Side-chain edits in a nanobody against a Caballeronia aldehyde-activating protein

A phenylalanine on a beta strand is the landmark of our site on the aldehyde-activating protein from Caballeronia. Its ring lies among glutamate-bearing strands and small loop residues. The binder is a nanobody of 119 residues, with variable loops CDR1, CDR2 and CDR3. Every structure and outcome here is computed, and none is measured.

The target sequence is: MNRTPIHQGHCACGAVSVSVLAEPKEVNLCHCMTCRRIHGAPFAVYAIFERDAVEVSGDTIAWASSPTGRRHHCAACGSPIYLVFDGVPEIEVPAGIFDEAGLYPPAYEIWCKTAEPWHDARGRPRYPHSRPD

The starting nanobody is: EVQLVESGGGLVQAGGSLRLSCAASGFPVSTNIMGWYRQAPGKQRVVVASISSGGKALYPDSVKGRFTISRDNAKNTVYLQMNSLKPEDTAVYYCAKIRGGKTGGEIHWGQGTQVTVSS

Computed backbone of the complex, before any changes:
């Protein structure tokens, strides 16, 4: 069954494209040092989808960011594209690769123990590590 | 309290089939990520199937096409249908309630059920 993408994005060079077929299950803002270093930014916003809701085209290189976590980057330009975990039927996509602004406002923040002191969560729930439960 | 009780394990010849059951209590399986893991002697416990709250299943290549995870929300039970079994599938199989990726949290384990595949 062919399904029409509702939103699209791509890496900085255009060689890897991403199409999503549904709205994300969750959107969060992560302050962990891995996200900060990978993105060269003080935090990253990730939209979390069912795995079959996201189509990726183009070549990626995977990096084992943890024992179960794999981060995929564009093979040509290095842009972060998606993150998956063993045994978890979800896929996490950095919100910044989508073509349209305003799609995925975060609902909560994780790993706030490493947040920049000037960061303002604007009333979003804040968790020092991963979200409990 | 979260409890997971596996059943259906046993001895089976290579090429055979088994269906494992996991009776869950203390939470609804319909709104949680559920999985089946296995652990062979001296090896790490590894995932062989998972099912999202939305009903989407994920399998490693080693079992894809042979194993099927399913659930019965009315019975609050998760199943693993294992077909075309091989001696390398011999392991203790565990039902699991899984917390998602970066959001983290505990995996709740059942007691396990032994599956032995004879050549």
């Amino acid at each position: 069954m062919n399904r029409t993408p509702i939103h699209q994005g791509h890496c900085a060079c255009g060689a890897v494209s991403v199409s999503v077929l549904a709205e994300p299950k969750e959107v969060n803002l992560c302050h962990c040092m891995t996200c900060r270093r990978i993105h060269g930014a003080p935090f990253a916003v990730y939209a979390i989808f069912e795995r079959d809701a996201v189509e990726v085209s183009g070549d990626t290189i995977a990096w084992a960011s943890s024992p179960t976590g794999r981060r995929h980057h564009c093979a040509a330009c290095g842009s972060p594209i998606y993150l998956v975990f063993d045994g978890v039927p979800e896929i996490e996509v950095p919100a910044g690769i989508f073509d349209e602004a305003g799609l995925y406002p975060p609902a909560y923040e994780i790993w706030c123990k490493t947040a920049e002191p000037w960061h303002d969560a604007r009333g979003r729930p804040r968790y020092p590590h991963s979200r409990p439960d | 309290e979260v409890q997971l009780v596996e059943s259906g394990g046993g001895l089976v010849q290579a090429g055979g089939s088994l269906r494992l059951s996991c009776a869950a209590s203390g939470f609804p399986v319909s709104t949680n990520i559920m999985g089946w893991y296995r652990q062979a002697p001296g090896k790490q416990r590894v995932v062989v199937a998972s099912i999202s709250s939305g009903g989407k299943a994920l399998y490693p290549d080693s079992v894809k096409g042979r194993f099927t995870i399913s659930r019965d929300n009315a019975k609050n039970t998760v199943y693993l249908q294992m077909n075309s079994l091989k001696p390398e599938d011999t392991a203790v199989y565990y039902c699991a309630k899984i917390r998602g990726g970066k959001t983290g949290g505990e995996i709740h384990w059942g007691q396990g059920t032994q599956v032995t595949v004879s050549s």

Numbering runs sequentially along each chain and follows no antibody scheme. Each mutant is made from, and compared with, the best nanobody so far, called the baseline.

G101L, in CDR3, is predicted to stabilize the complex. The starting design has no reliable placement, whereas this mutant docks with L101 against target F85. Glycine has no side chain to offer an aromatic ring, so leucine probably supplies a hydrophobic foothold. The mutant becomes the baseline.

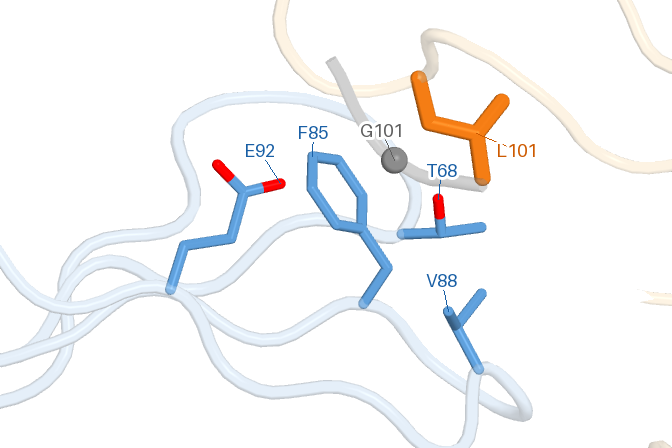
G101L near target T68, F85, V88 and E92, with the old side chain gray, the new one orange and target residues blue. Throughout, dashed lines are the polar contacts of just the one model drawn; the text goes by what most predictions agree on, which may be fewer bonds.

L101Y, at the same position, is far inferior by the score. Leucine rests on target F85, but with tyrosine the nanobody can no longer be placed with confidence. A longer, stiffer side chain with a polar tip may fit this spot poorly. L101 stays.

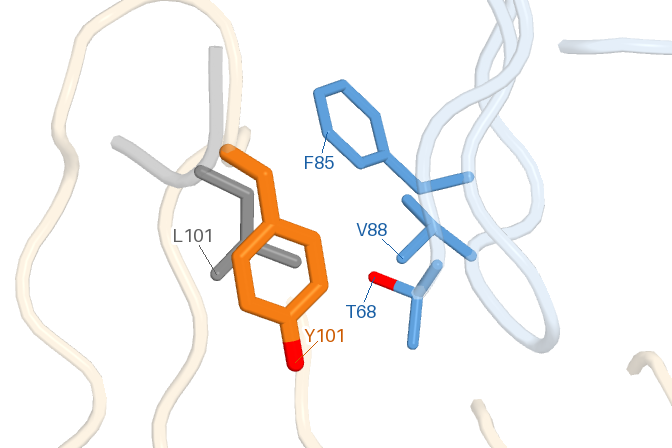
L101Y beside target T68, F85 and V88.

S53I, in CDR2, sends computed binding sharply down. The serine hydrogen-bonds to target K25, and the mutant has no dependable docking. Isoleucine lacks a hydroxyl and adds branched bulk, either of which could be responsible. The baseline keeps S53.

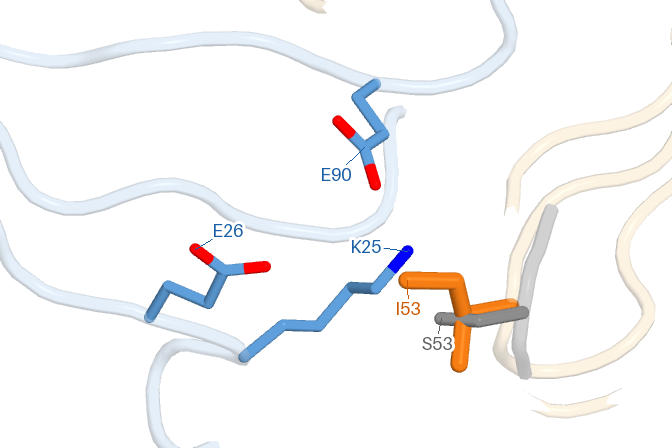
S53I, laid onto the earlier pose, with target K25, E26 and E90.

G105I, in CDR3, is far superior by the score. The glycine makes no lasting contact, while isoleucine lies against target T68 and F85, plausibly burying nonpolar surface. Its neighbors adjust: L101 leaves F85 for target S130, K102 trades target L83 for C35 and I110, and R99 is no longer near the like-charged target R131. One edit can thus rearrange contacts along a loop. This is the new baseline.

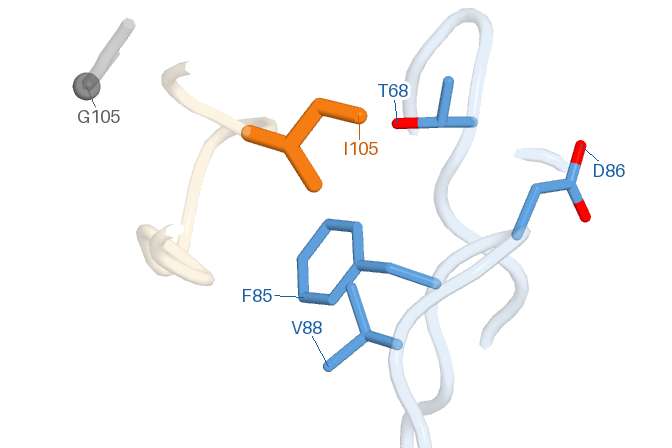
G105I with target T68, F85, D86 and V88, the old binder laid onto the new pose.

S50Y in CDR2, together with I105W in CDR3, is predicted to destabilize the complex greatly. In the baseline, S50 hydrogen-bonds to the backbone of target G87 and touches P89, while I105 covers target T68 and F85. With both replaced by large aromatics, the docking becomes uncertain. Crowding is plausible, but we cannot say which edit is to blame. Neither is kept.

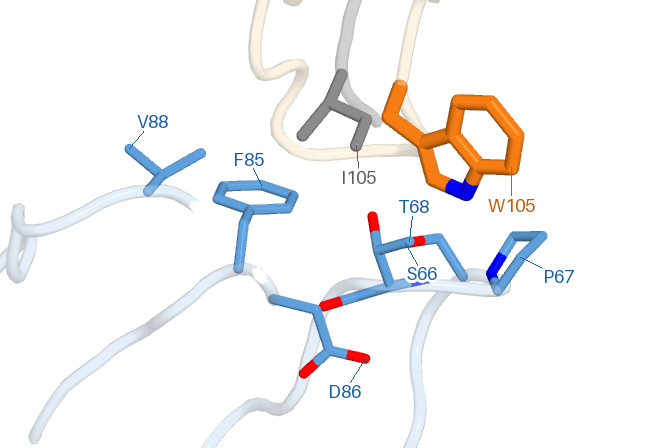
I105W among target S66, P67, T68, F85, D86 and V88.

L101G with T103H, both in CDR3, lowers computed binding by a wide margin. Position 101 gives up target S130 and only grazes F85. Histidine touches target W111, as threonine does, along with C32. Elsewhere, R99 gains target P132, and K102 gains target C32 but loses I110. Removing leucine may loosen the loop, or histidine may fit awkwardly; the paired edits leave this open. Both are dropped.

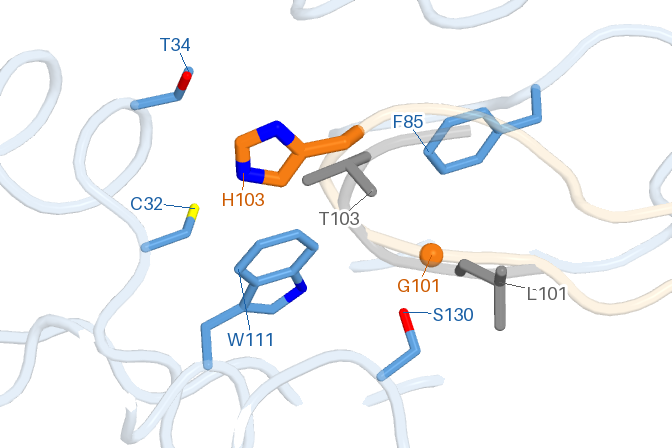
T103H and L101G with target C32, T34, F85, W111 and S130.

S52Y, in CDR2, is much inferior by the score. Serine hydrogen-bonds to target E50 and sits against P89, whereas the tyrosine mutant finds no convincing position. Tyrosine has a hydroxyl too, but carries it much farther from the backbone, probably too far for the same bond. S52 remains.

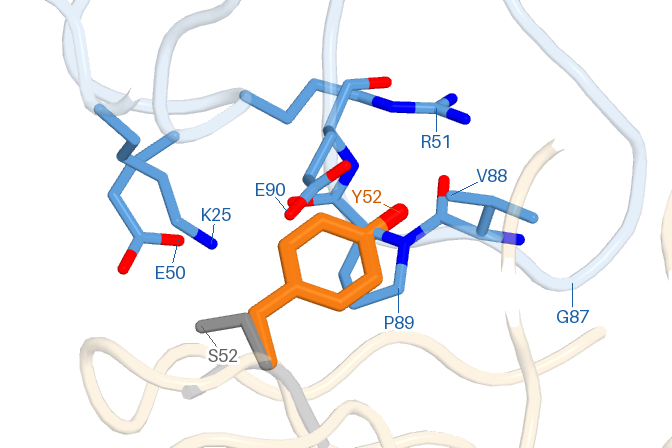
S52Y, laid onto the earlier pose, near target K25, E50, R51, P89 and E90.

With K97H, at the base of CDR3, computed binding falls steeply. Lysine forms a salt bridge with target D133, and histidine makes no consistent contact. Being shorter and mostly uncharged at neutral pH, it seems a poor substitute as the aspartate's partner. Lysine is retained.

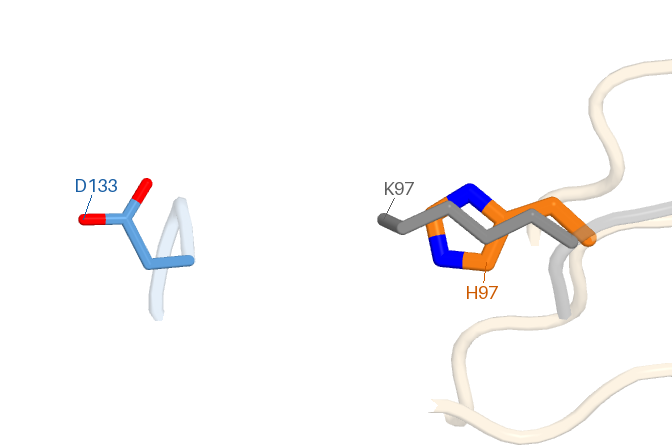
K97H and target D133.

K102W, in CDR3, is predicted to destabilize the complex severely. This lysine does two jobs: it lies along target C30, C35 and I110, and its amine forms a salt bridge with target E92 and a hydrogen bond with N28. Tryptophan leaves the binding mode unresolved, suggesting that a broad neutral ring cannot replace a slender chain with a charged tip. K102 stays.

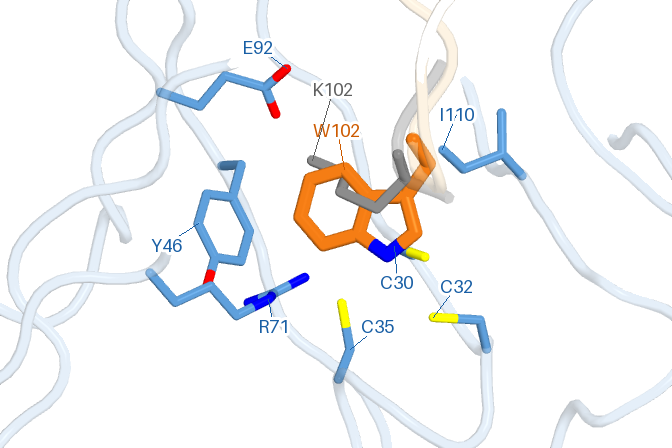
K102W amid target C30, C35, Y46, E92 and I110.

S52V, back in CDR2, is far inferior by the score. Where serine meets target E50 and P89, valine gives no trustworthy placement. Valine is only modestly larger, so the lost hydrogen bond is a likely cause, although its branching may also matter. The baseline is unchanged.

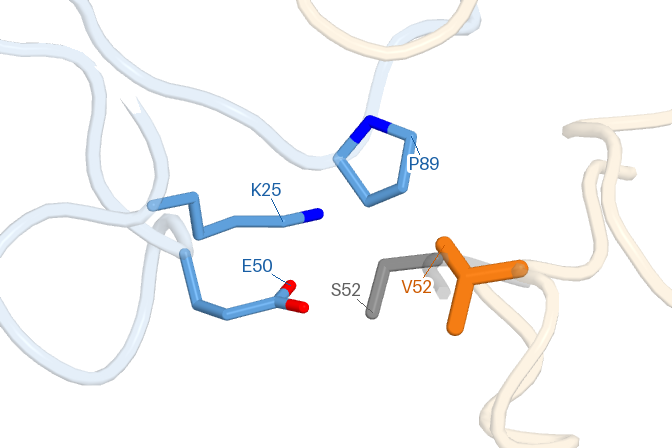
S52V beside target K25, E50 and P89.

S52R combined with I105L drives computed binding far down. The serine's bond to target E50 and the isoleucine's contacts with target T68 and F85 give way to an uncertain docking. The other substitutions of S52 make arginine a suspect, even beside a glutamate, but leucine is not tested alone and may contribute. Neither edit carries forward.

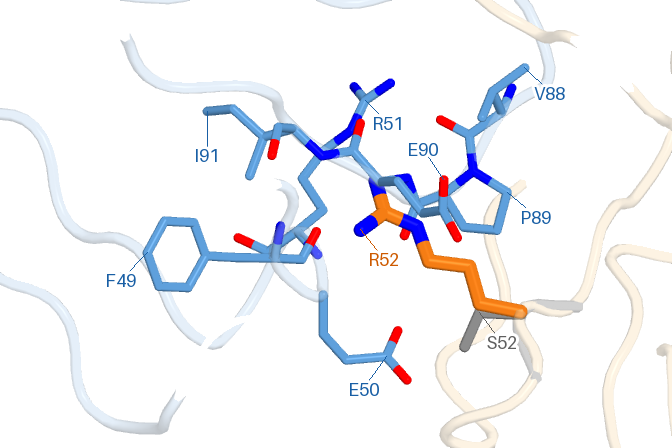
S52R, laid onto the earlier pose, near target F49, E50, R51, P89 and E90.

G104Y, in CDR3, is predicted to destabilize the complex strongly. Glycine brushes target S66, T68 and F85, and tyrosine makes similarly faint contact with target F85, W111 and S130. The ring apparently finds no useful seat, though these contacts do not explain so large a loss. The edit is discarded.

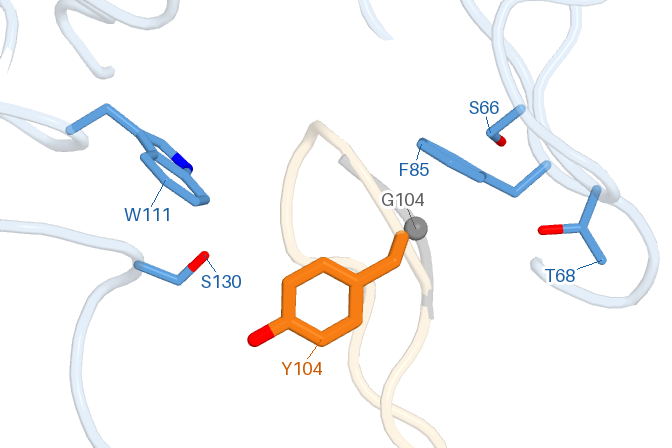
G104Y with target S66, T68, F85, W111 and S130.

G104D, at the same position, is superior by the score. In place of glycine's glancing contacts, aspartate hydrogen-bonds to target S66 and T68 and to the T68 backbone. A short carboxylate likely suits this loop of hydrogen-bond donors better than tyrosine does. The backbones of L101 and T103 also gain bonds to target W111 and S66, respectively, while K102 loses its bond to target N28. D104 joins the baseline.

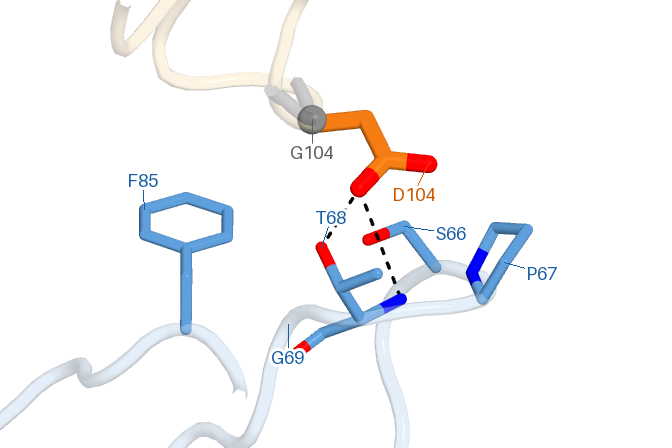
G104D beside target S66, P67, T68, G69 and F85.

K56T in CDR2, paired with G100R in CDR3, raises computed binding. Threonine replaces lysine's salt bridge to target D52 with hydrogen bonds to target E50 and D52, and it touches P89. G100 has no regular partner, but arginine forms salt bridges with target E26, E90 and E92 and lies against I48, F85 and V88. A positive charge in that acidic cluster is an appealing explanation, though neither edit is isolated. Both enter the baseline.

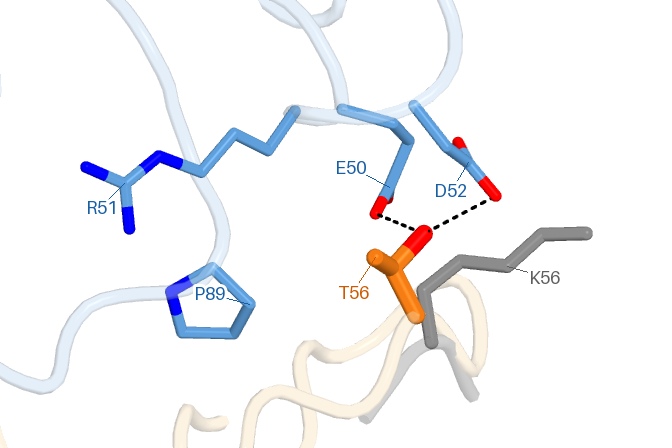
K56T with target E50, R51, D52 and P89.

R100K leaves computed binding about the same. Lysine keeps the salt bridges to target E90 and E92 and the contacts with F85 and V88, but lacks those with E26 and I48. Meanwhile, R99 exchanges its salt bridge to target D133 for a hydrogen bond to S130. Either long, positive side chain appears to serve, and the baseline keeps arginine.

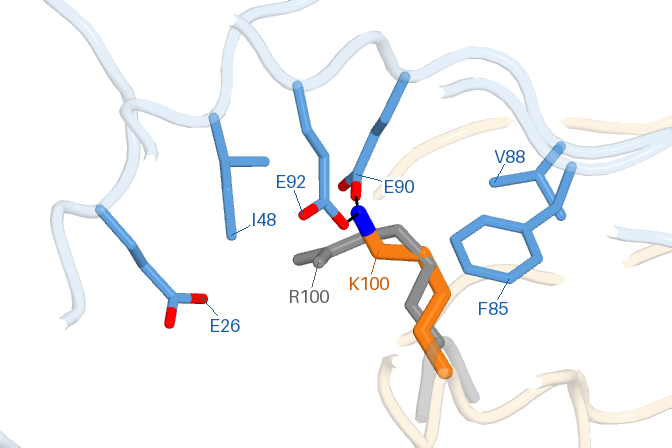
R100K among target E26, I48, F85, V88, E90 and E92.

The best design carries K56T, G100R, G101L, G104D and G105I. It is far superior to the start by the score, and its interface is predicted with confidence.

Its sequence is: EVQLVESGGGLVQAGGSLRLSCAASGFPVSTNIMGWYRQAPGKQRVVVASISSGGTALYPDSVKGRFTISRDNAKNTVYLQMNSLKPEDTAVYYCAKIRRLKTDIEIHWGQGTQVTVSS

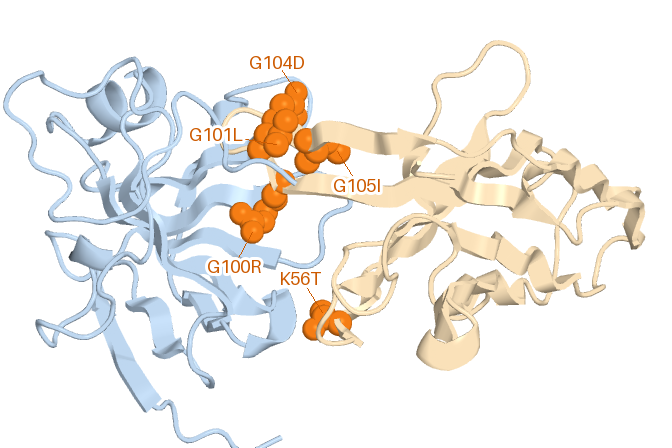
The whole final complex, with the target pale blue, the nanobody pale orange and side chains that differ from the start as orange spheres.

For this target, the predictions favor a CDR3 that combines aliphatic packing with well-placed charges. Isoleucine at 105 covers target F85 and T68, leucine at 101 rests on target S130, and aspartate at 104 bonds to the target's S66 and T68 loop. Long, positive side chains answer the target's acids: lysine at 97 for D133, lysine at 102 for E92, and arginine or lysine at 100 for E90 and E92.

In CDR2, the predictions favor small hydroxyl-bearing residues, with serines at 50, 52 and 53 and threonine at 56 bonding to target K25, E50, D52 and the G87 backbone. They argue against replacing S52 or S53 with larger side chains, removing the charge at 97 or 102, and putting bulky aromatics at 101, 102 or 104.